# Editing a nanobody against antitoxin StbD

A phenylalanine on a loop of antitoxin StbD offers a binder two things: a ring to pack against and a backbone to hydrogen-bond with. Our starting nanobody uses both.

Target: MANSFTARRQASLDQAERTGRANYHVAVSSRRTSSGTVPTLKVTRLSDERVIYPFQGHADMPFFENAQAAEDYAQAYGLQLVDGDIAVPE

Starting nanobody: QVQLQESGGGLVQPGGSLRLSCAASGFTIGNSAMSWVRQAPGEGREWVSSITAGDGNTYYADSVKGRFTIARDNVKNTLYLLMDSLKSDDTAVYYCARSDVLTNSESWGQGTQVTVSS

All structures and binding effects here are a model's predictions, not measurements. Numbering is sequential along each chain, with no antibody scheme.

That phenylalanine is the target's Phe63. Each candidate edits the incumbent, our best nanobody so far.

## Isoleucine in place of Arg98, tryptophan in place of Asn104

Q: With these CDR3 edits, does the binder hold on any differently?

A: Not really; predicted binding is similar, and the incumbent stays. Isoleucine gives up a salt bridge to the target's Asp60, while tryptophan preserves packing against its Arg31. The bridge seems dispensable, unless tryptophan compensates.

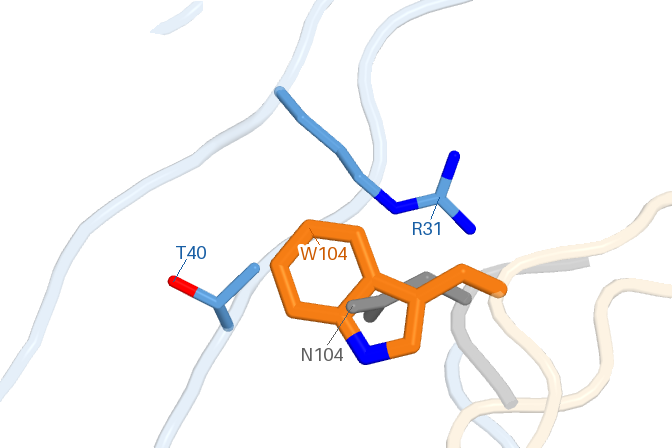
Tryptophan in place of Asn104 near target Arg31 and Thr40, with the old side chain gray, the new orange and the target blue. Each close-up shows one of several predicted models, with close polar atoms joined by dashes; the text goes by what most predictions agree on, which may be fewer bonds.

## Leucine in place of Ala97, histidine in place of Arg98

Q: Is binding diminished by this CDR3 pair?

A: Yes, it is predicted to weaken, and no reliable pose emerges. Ala97 lies against target Phe63, where leucine may be too bulky, but histidine's effect cannot be separated.

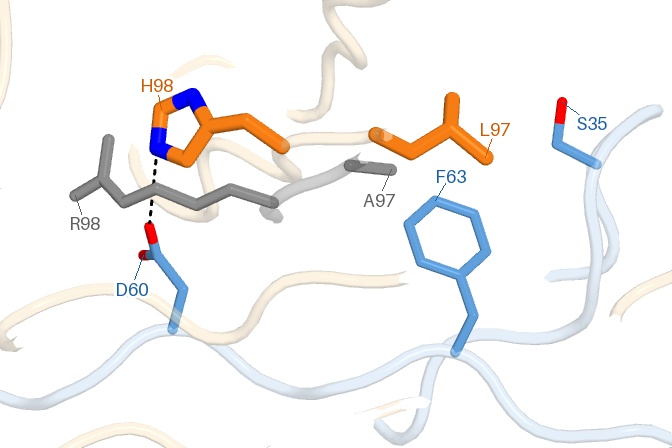
Leucine in place of Ala97 and histidine in place of Arg98, near target Ser35, Asp60 and Phe63.

## Glutamate in place of Tyr59, tyrosine in place of Glu106

Q: If the incumbent acquires both, which way does binding move?

A: Downward, the model predicts, with placement uncertain. CDR2 loses a ring against target Phe64, and CDR3 loses the charge that pairs with target Arg31. Either could matter.

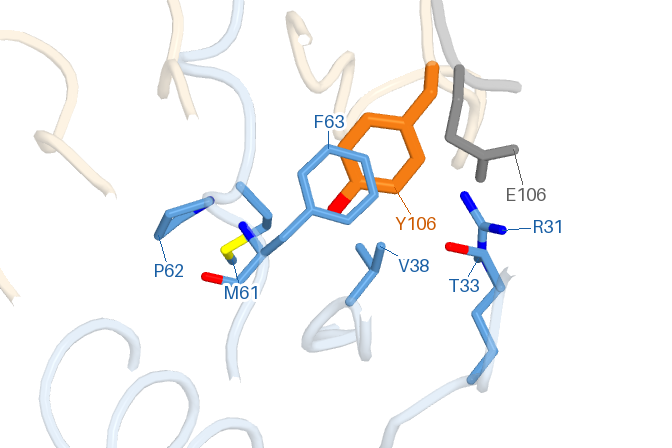
Tyrosine in place of Glu106, overlaid on the incumbent's pose near target Arg31, Thr33 and Phe63.

## Glutamine in place of Ala33, isoleucine in place of Val101

Q: Is the effect on affinity positive, negative or null?

A: Negative, as computed, without a trustworthy pose. Ala33 in CDR1 and Val101 in CDR3 both touch target Met61, so enlarging them may crowd that loop.

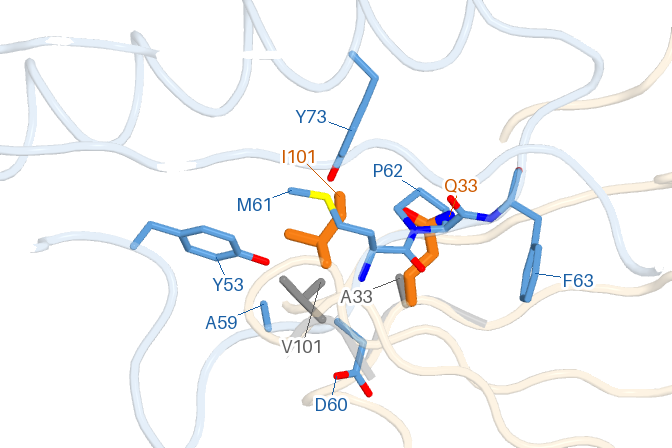
Glutamine in place of Ala33 and isoleucine in place of Val101, overlaid on the incumbent's pose near target Met61 and Pro62.

## Aspartate in place of both Ser99 and Asn104

Q: Can we order this candidate without worrying about losing binding?

A: No, binding is expected to drop, and the pose is unresolved. In CDR3, Ser99 nestles against target Val38 and Phe63 and hydrogen-bonds to the Met61 backbone. Burying a charge there could be costly, though the second edit may contribute.

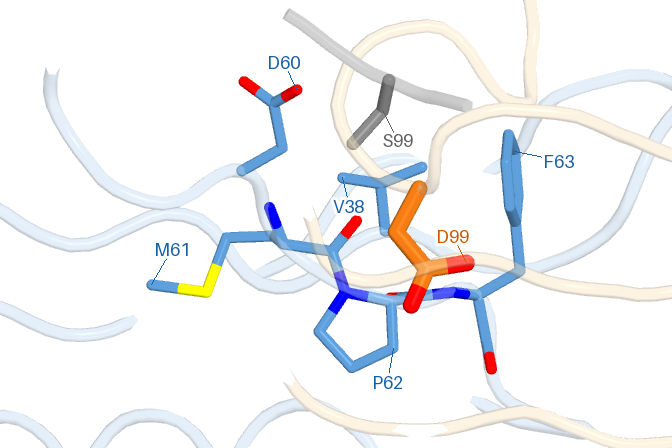
Aspartate in place of Ser99, overlaid on the incumbent's pose near target Val38, Met61 and Phe63.

## Leucine in place of Asn31, isoleucine in place of Ser50

Q: Does swapping these in change the binder's hold?

A: Yes, its modelled hold weakens, leaving no dependable pose. Asn31 in CDR1 only grazes the target, whereas Ser50 in CDR2 hydrogen-bonds to the target's Phe63 backbone. Isoleucine's side chain cannot, a plausible cause that this pair does not isolate.

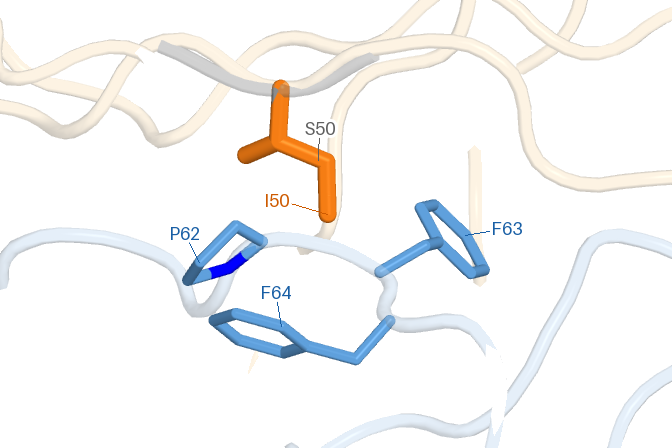
Isoleucine in place of Ser50, overlaid on the incumbent's pose near target Pro62, Phe63 and Phe64.

## Aspartate in place of Tyr59

Q: Does this CDR2 edit diminish binding?

A: Yes, predicted binding falls, and the binder cannot be placed reliably. A short, charged side chain is probably a poor substitute for a ring against target Phe64, consistent with the earlier glutamate.

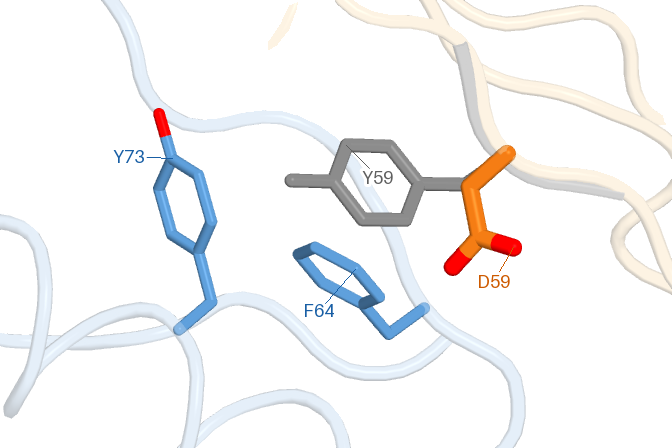
Aspartate in place of Tyr59, overlaid on the incumbent's pose near target Phe64 and Tyr73.

## Glycine in place of Ser99

Q: Suppose CDR3 acquires this glycine: where does binding go?

A: Downward, by prediction, with no convincing pose. Glycine removes the side chain that fits among target Val38, Met61 and Phe63, and may also loosen the loop.

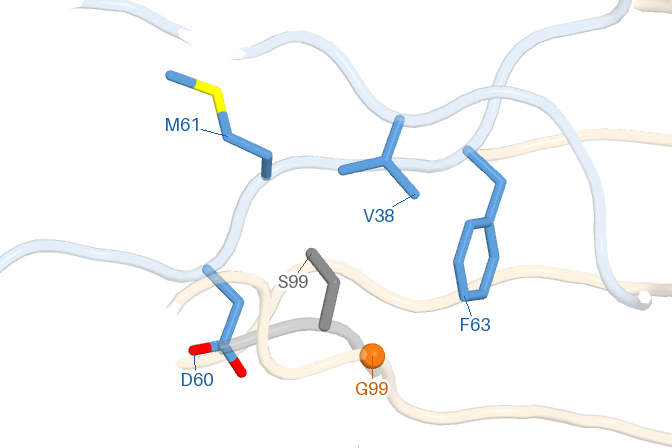
Glycine in place of Ser99, near target Val38, Met61 and Phe63.

## Valine in place of Ala97

Q: Is this CDR3 edit positive, negative or null for affinity?

A: Roughly null in the model, so alanine stays. Valine only brushes target Phe63. Elsewhere, hydrogen bonds to target Ser34 and Glu65 appear while others to Asp60 and Phe63 vanish, perhaps an even trade.

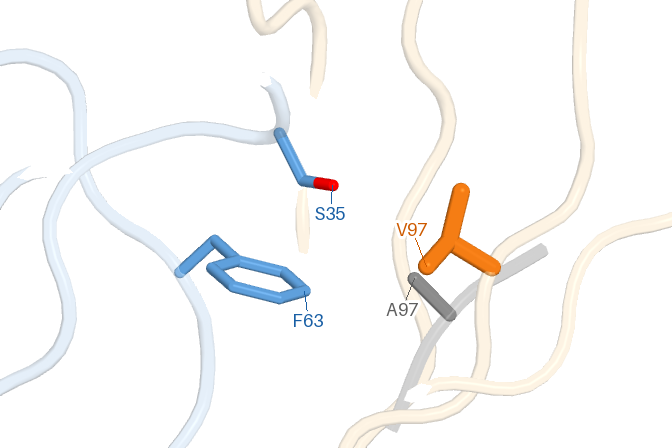
Valine in place of Ala97, near target Ser35 and Phe63.

## Isoleucine in place of Glu106

Q: Can we order this CDR3 edit without risking binding?

A: No, we expect a drop, and the pose is doubtful. Glutamate rests against target Thr33 and Phe63 and forms a salt bridge with its Arg31. Isoleucine offers only nonpolar surface, which apparently is not enough.

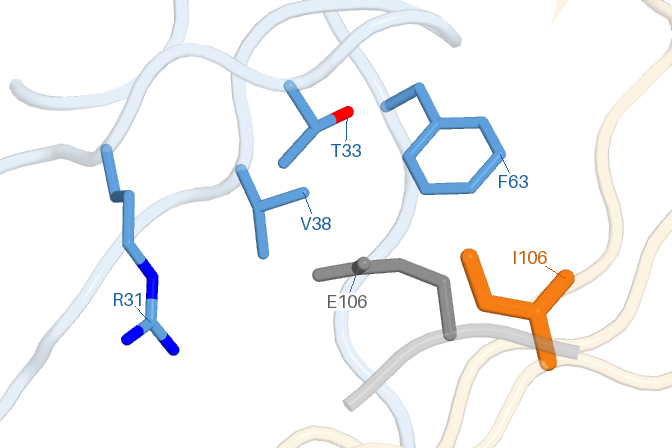
Isoleucine in place of Glu106, near target Arg31, Thr33 and Phe63.

## Glycine in place of Ser32

Q: Does the binder hold differently with this CDR1 edit?

A: Not appreciably in the prediction, so serine stays. Its hydrogen bond to target Asp60 disappears, but binder Ala33 gains a backbone bond to that residue, possibly compensating.

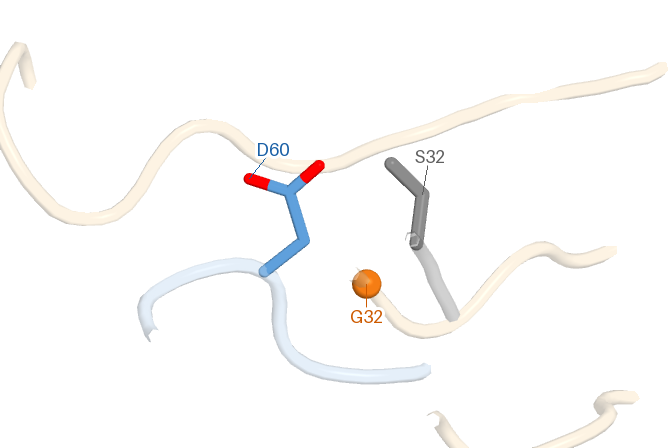
Glycine in place of Ser32, near target Asp60.

## Asparagine in place of both Ser32 and Ala33

Q: Is binding diminished in this CDR1 candidate?

A: Yes, as modelled, and no clear pose forms. The original small residues sit against target Asp60, Met61 and Pro62. Crowding at binder position 33 is again plausible, but again not isolated.

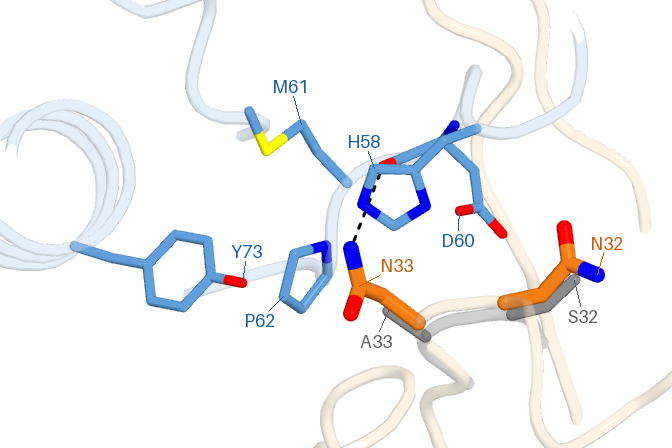
Asparagine in place of Ser32 and Ala33, near target Asp60, Met61 and Pro62.

## Serine in place of Thr52

Q: If the incumbent takes this CDR2 edit, which way does binding move?

A: Upward, the model predicts, and serine is carried forward. It still touches target Tyr73. Farther away, binder Ser99 gains a hydrogen bond to target Arg31, and Ser99 and Val101 pair backbone to backbone with target Met61 and Ala59. Some framework packing is lost. Removing a methyl group may let the nanobody settle differently.

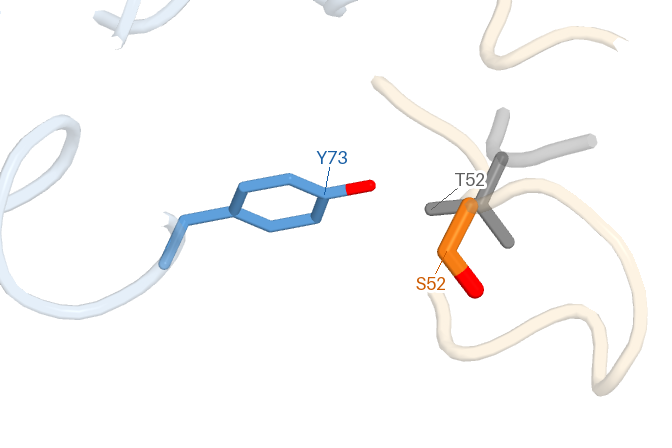
Serine in place of Thr52, near target Tyr73.

## Phenylalanine in place of Leu102

Q: Is the effect of this CDR3 ring positive, negative or null?

A: Negative for predicted affinity. Phenylalanine keeps leucine's contacts with target Pro54 and Gln56 but loses Ala59, and binder Val101 leaves target Tyr53. The ring probably fits this loop less well.

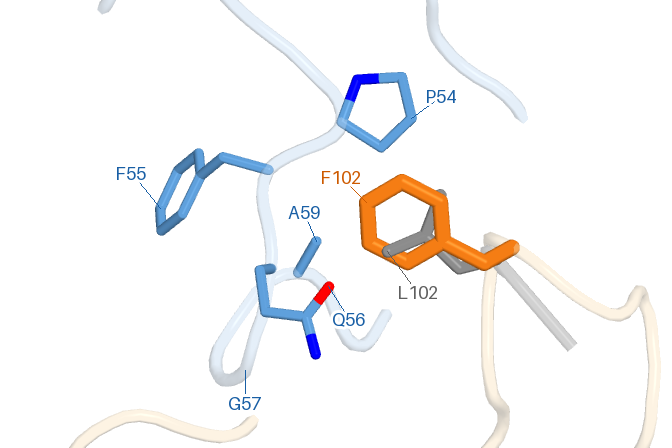
Phenylalanine in place of Leu102, near target Pro54, Gln56 and Ala59.

## Leucine in place of Met34, alanine in place of Val101

Q: Can we order this pair without fear of losing binding?

A: Yes, binding is expected to improve, and both edits are kept. Position 34 in CDR1 skims target Pro62 either way. In CDR3, alanine retains packing against target Tyr53, Pro54 and Ala59 but releases Met61, which binder Ser99 now touches. Binder Ala53 also reaches target Tyr77. The fit may be closer, though neither edit earns sole credit.

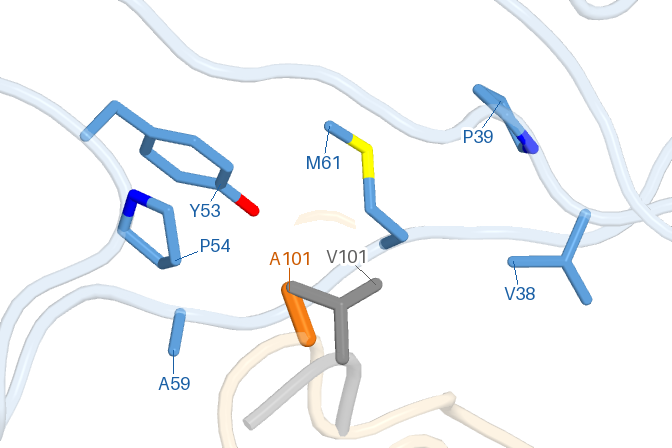
Alanine in place of Val101, near target Tyr53, Pro54, Ala59 and Met61.

## Glycine in place of Ser99, on the current incumbent

Q: Does glycine change the hold in this setting?

A: Yes, the predicted hold is far weaker, with no credible pose. Serine now hydrogen-bonds to target Arg31 and touches Val38 and Met61. Glycine could keep the backbone bond to Met61, so the missing side chain or added flexibility is the likelier cause.

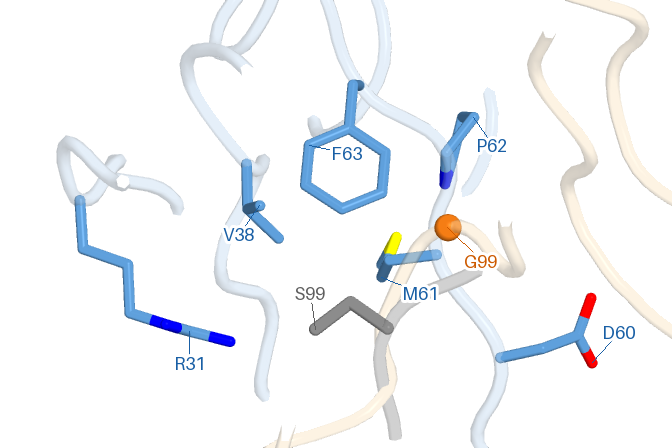
Glycine in place of Ser99, overlaid on the incumbent's pose near target Arg31, Val38 and Met61.

## Asparagine in place of Arg98

Q: Is binding diminished by this CDR3 edit?

A: No, predicted binding is enhanced, and asparagine is kept. Arginine has already lost its salt bridge, and either residue merely grazes target Asp60, Met61 and Phe63. The benefit seems indirect: binder Asn104 gains a hydrogen bond to target Arg31 and binder Trp108 meets target Ser35, although Ala97 and Ser99 shed some packing.

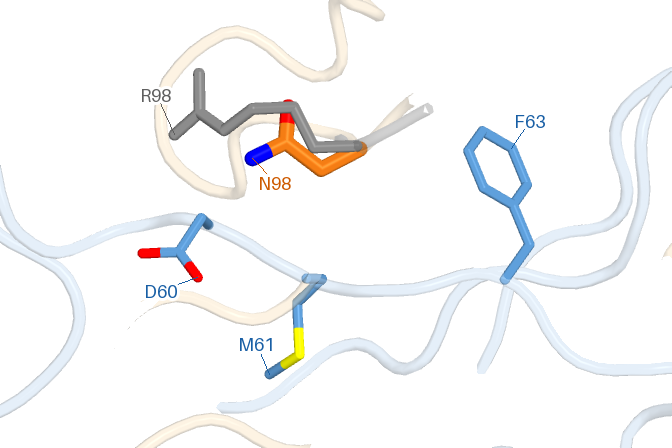
Asparagine in place of Arg98, near target Asp60, Met61 and Phe63.

## What StbD wants from a binder

The best design carries leucine in place of Met34, serine in place of Thr52, asparagine in place of Arg98 and alanine in place of Val101. It is predicted to bind far better than the start, with moderate confidence in its interface.

Final nanobody: QVQLQESGGGLVQPGGSLRLSCAASGFTIGNSALSWVRQAPGEGREWVSSISAGDGNTYYADSVKGRFTIARDNVKNTLYLLMDSLKSDDTAVYYCANSDALTNSESWGQGTQVTVSS

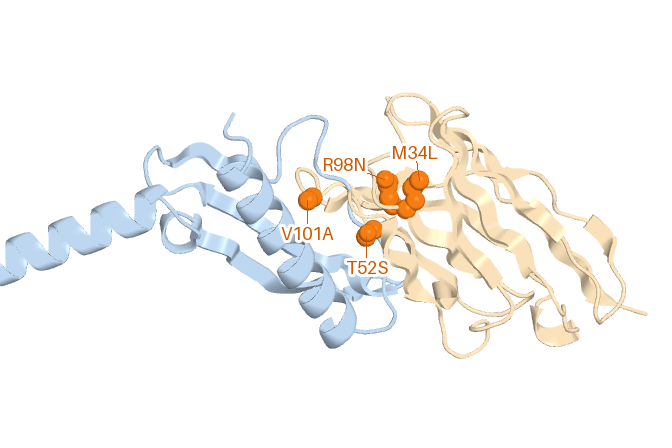
The final complex, with the target pale blue, the binder pale orange and the changed side chains as orange spheres.

The predictions favor a binder built around target Phe63, whose backbone hydrogen-bonds with binder Ser35, Trp47 and Ser50. They favor an aromatic Tyr59 against target Phe64, serine at 52 beside target Tyr73, and leucine at 102 against target Pro54. Around target Arg31 they favor polar residues: Ser99, Asn104 and Glu106, although the last ends up touching Phe63 without its salt bridge.

They disfavor glycine at binder position 99, aspartate at 59, phenylalanine at 102 and isoleucine at 106. Paired edits suggest, less firmly, keeping positions 33, 50 and 101 small, so that the binder can lie close along the target's loop.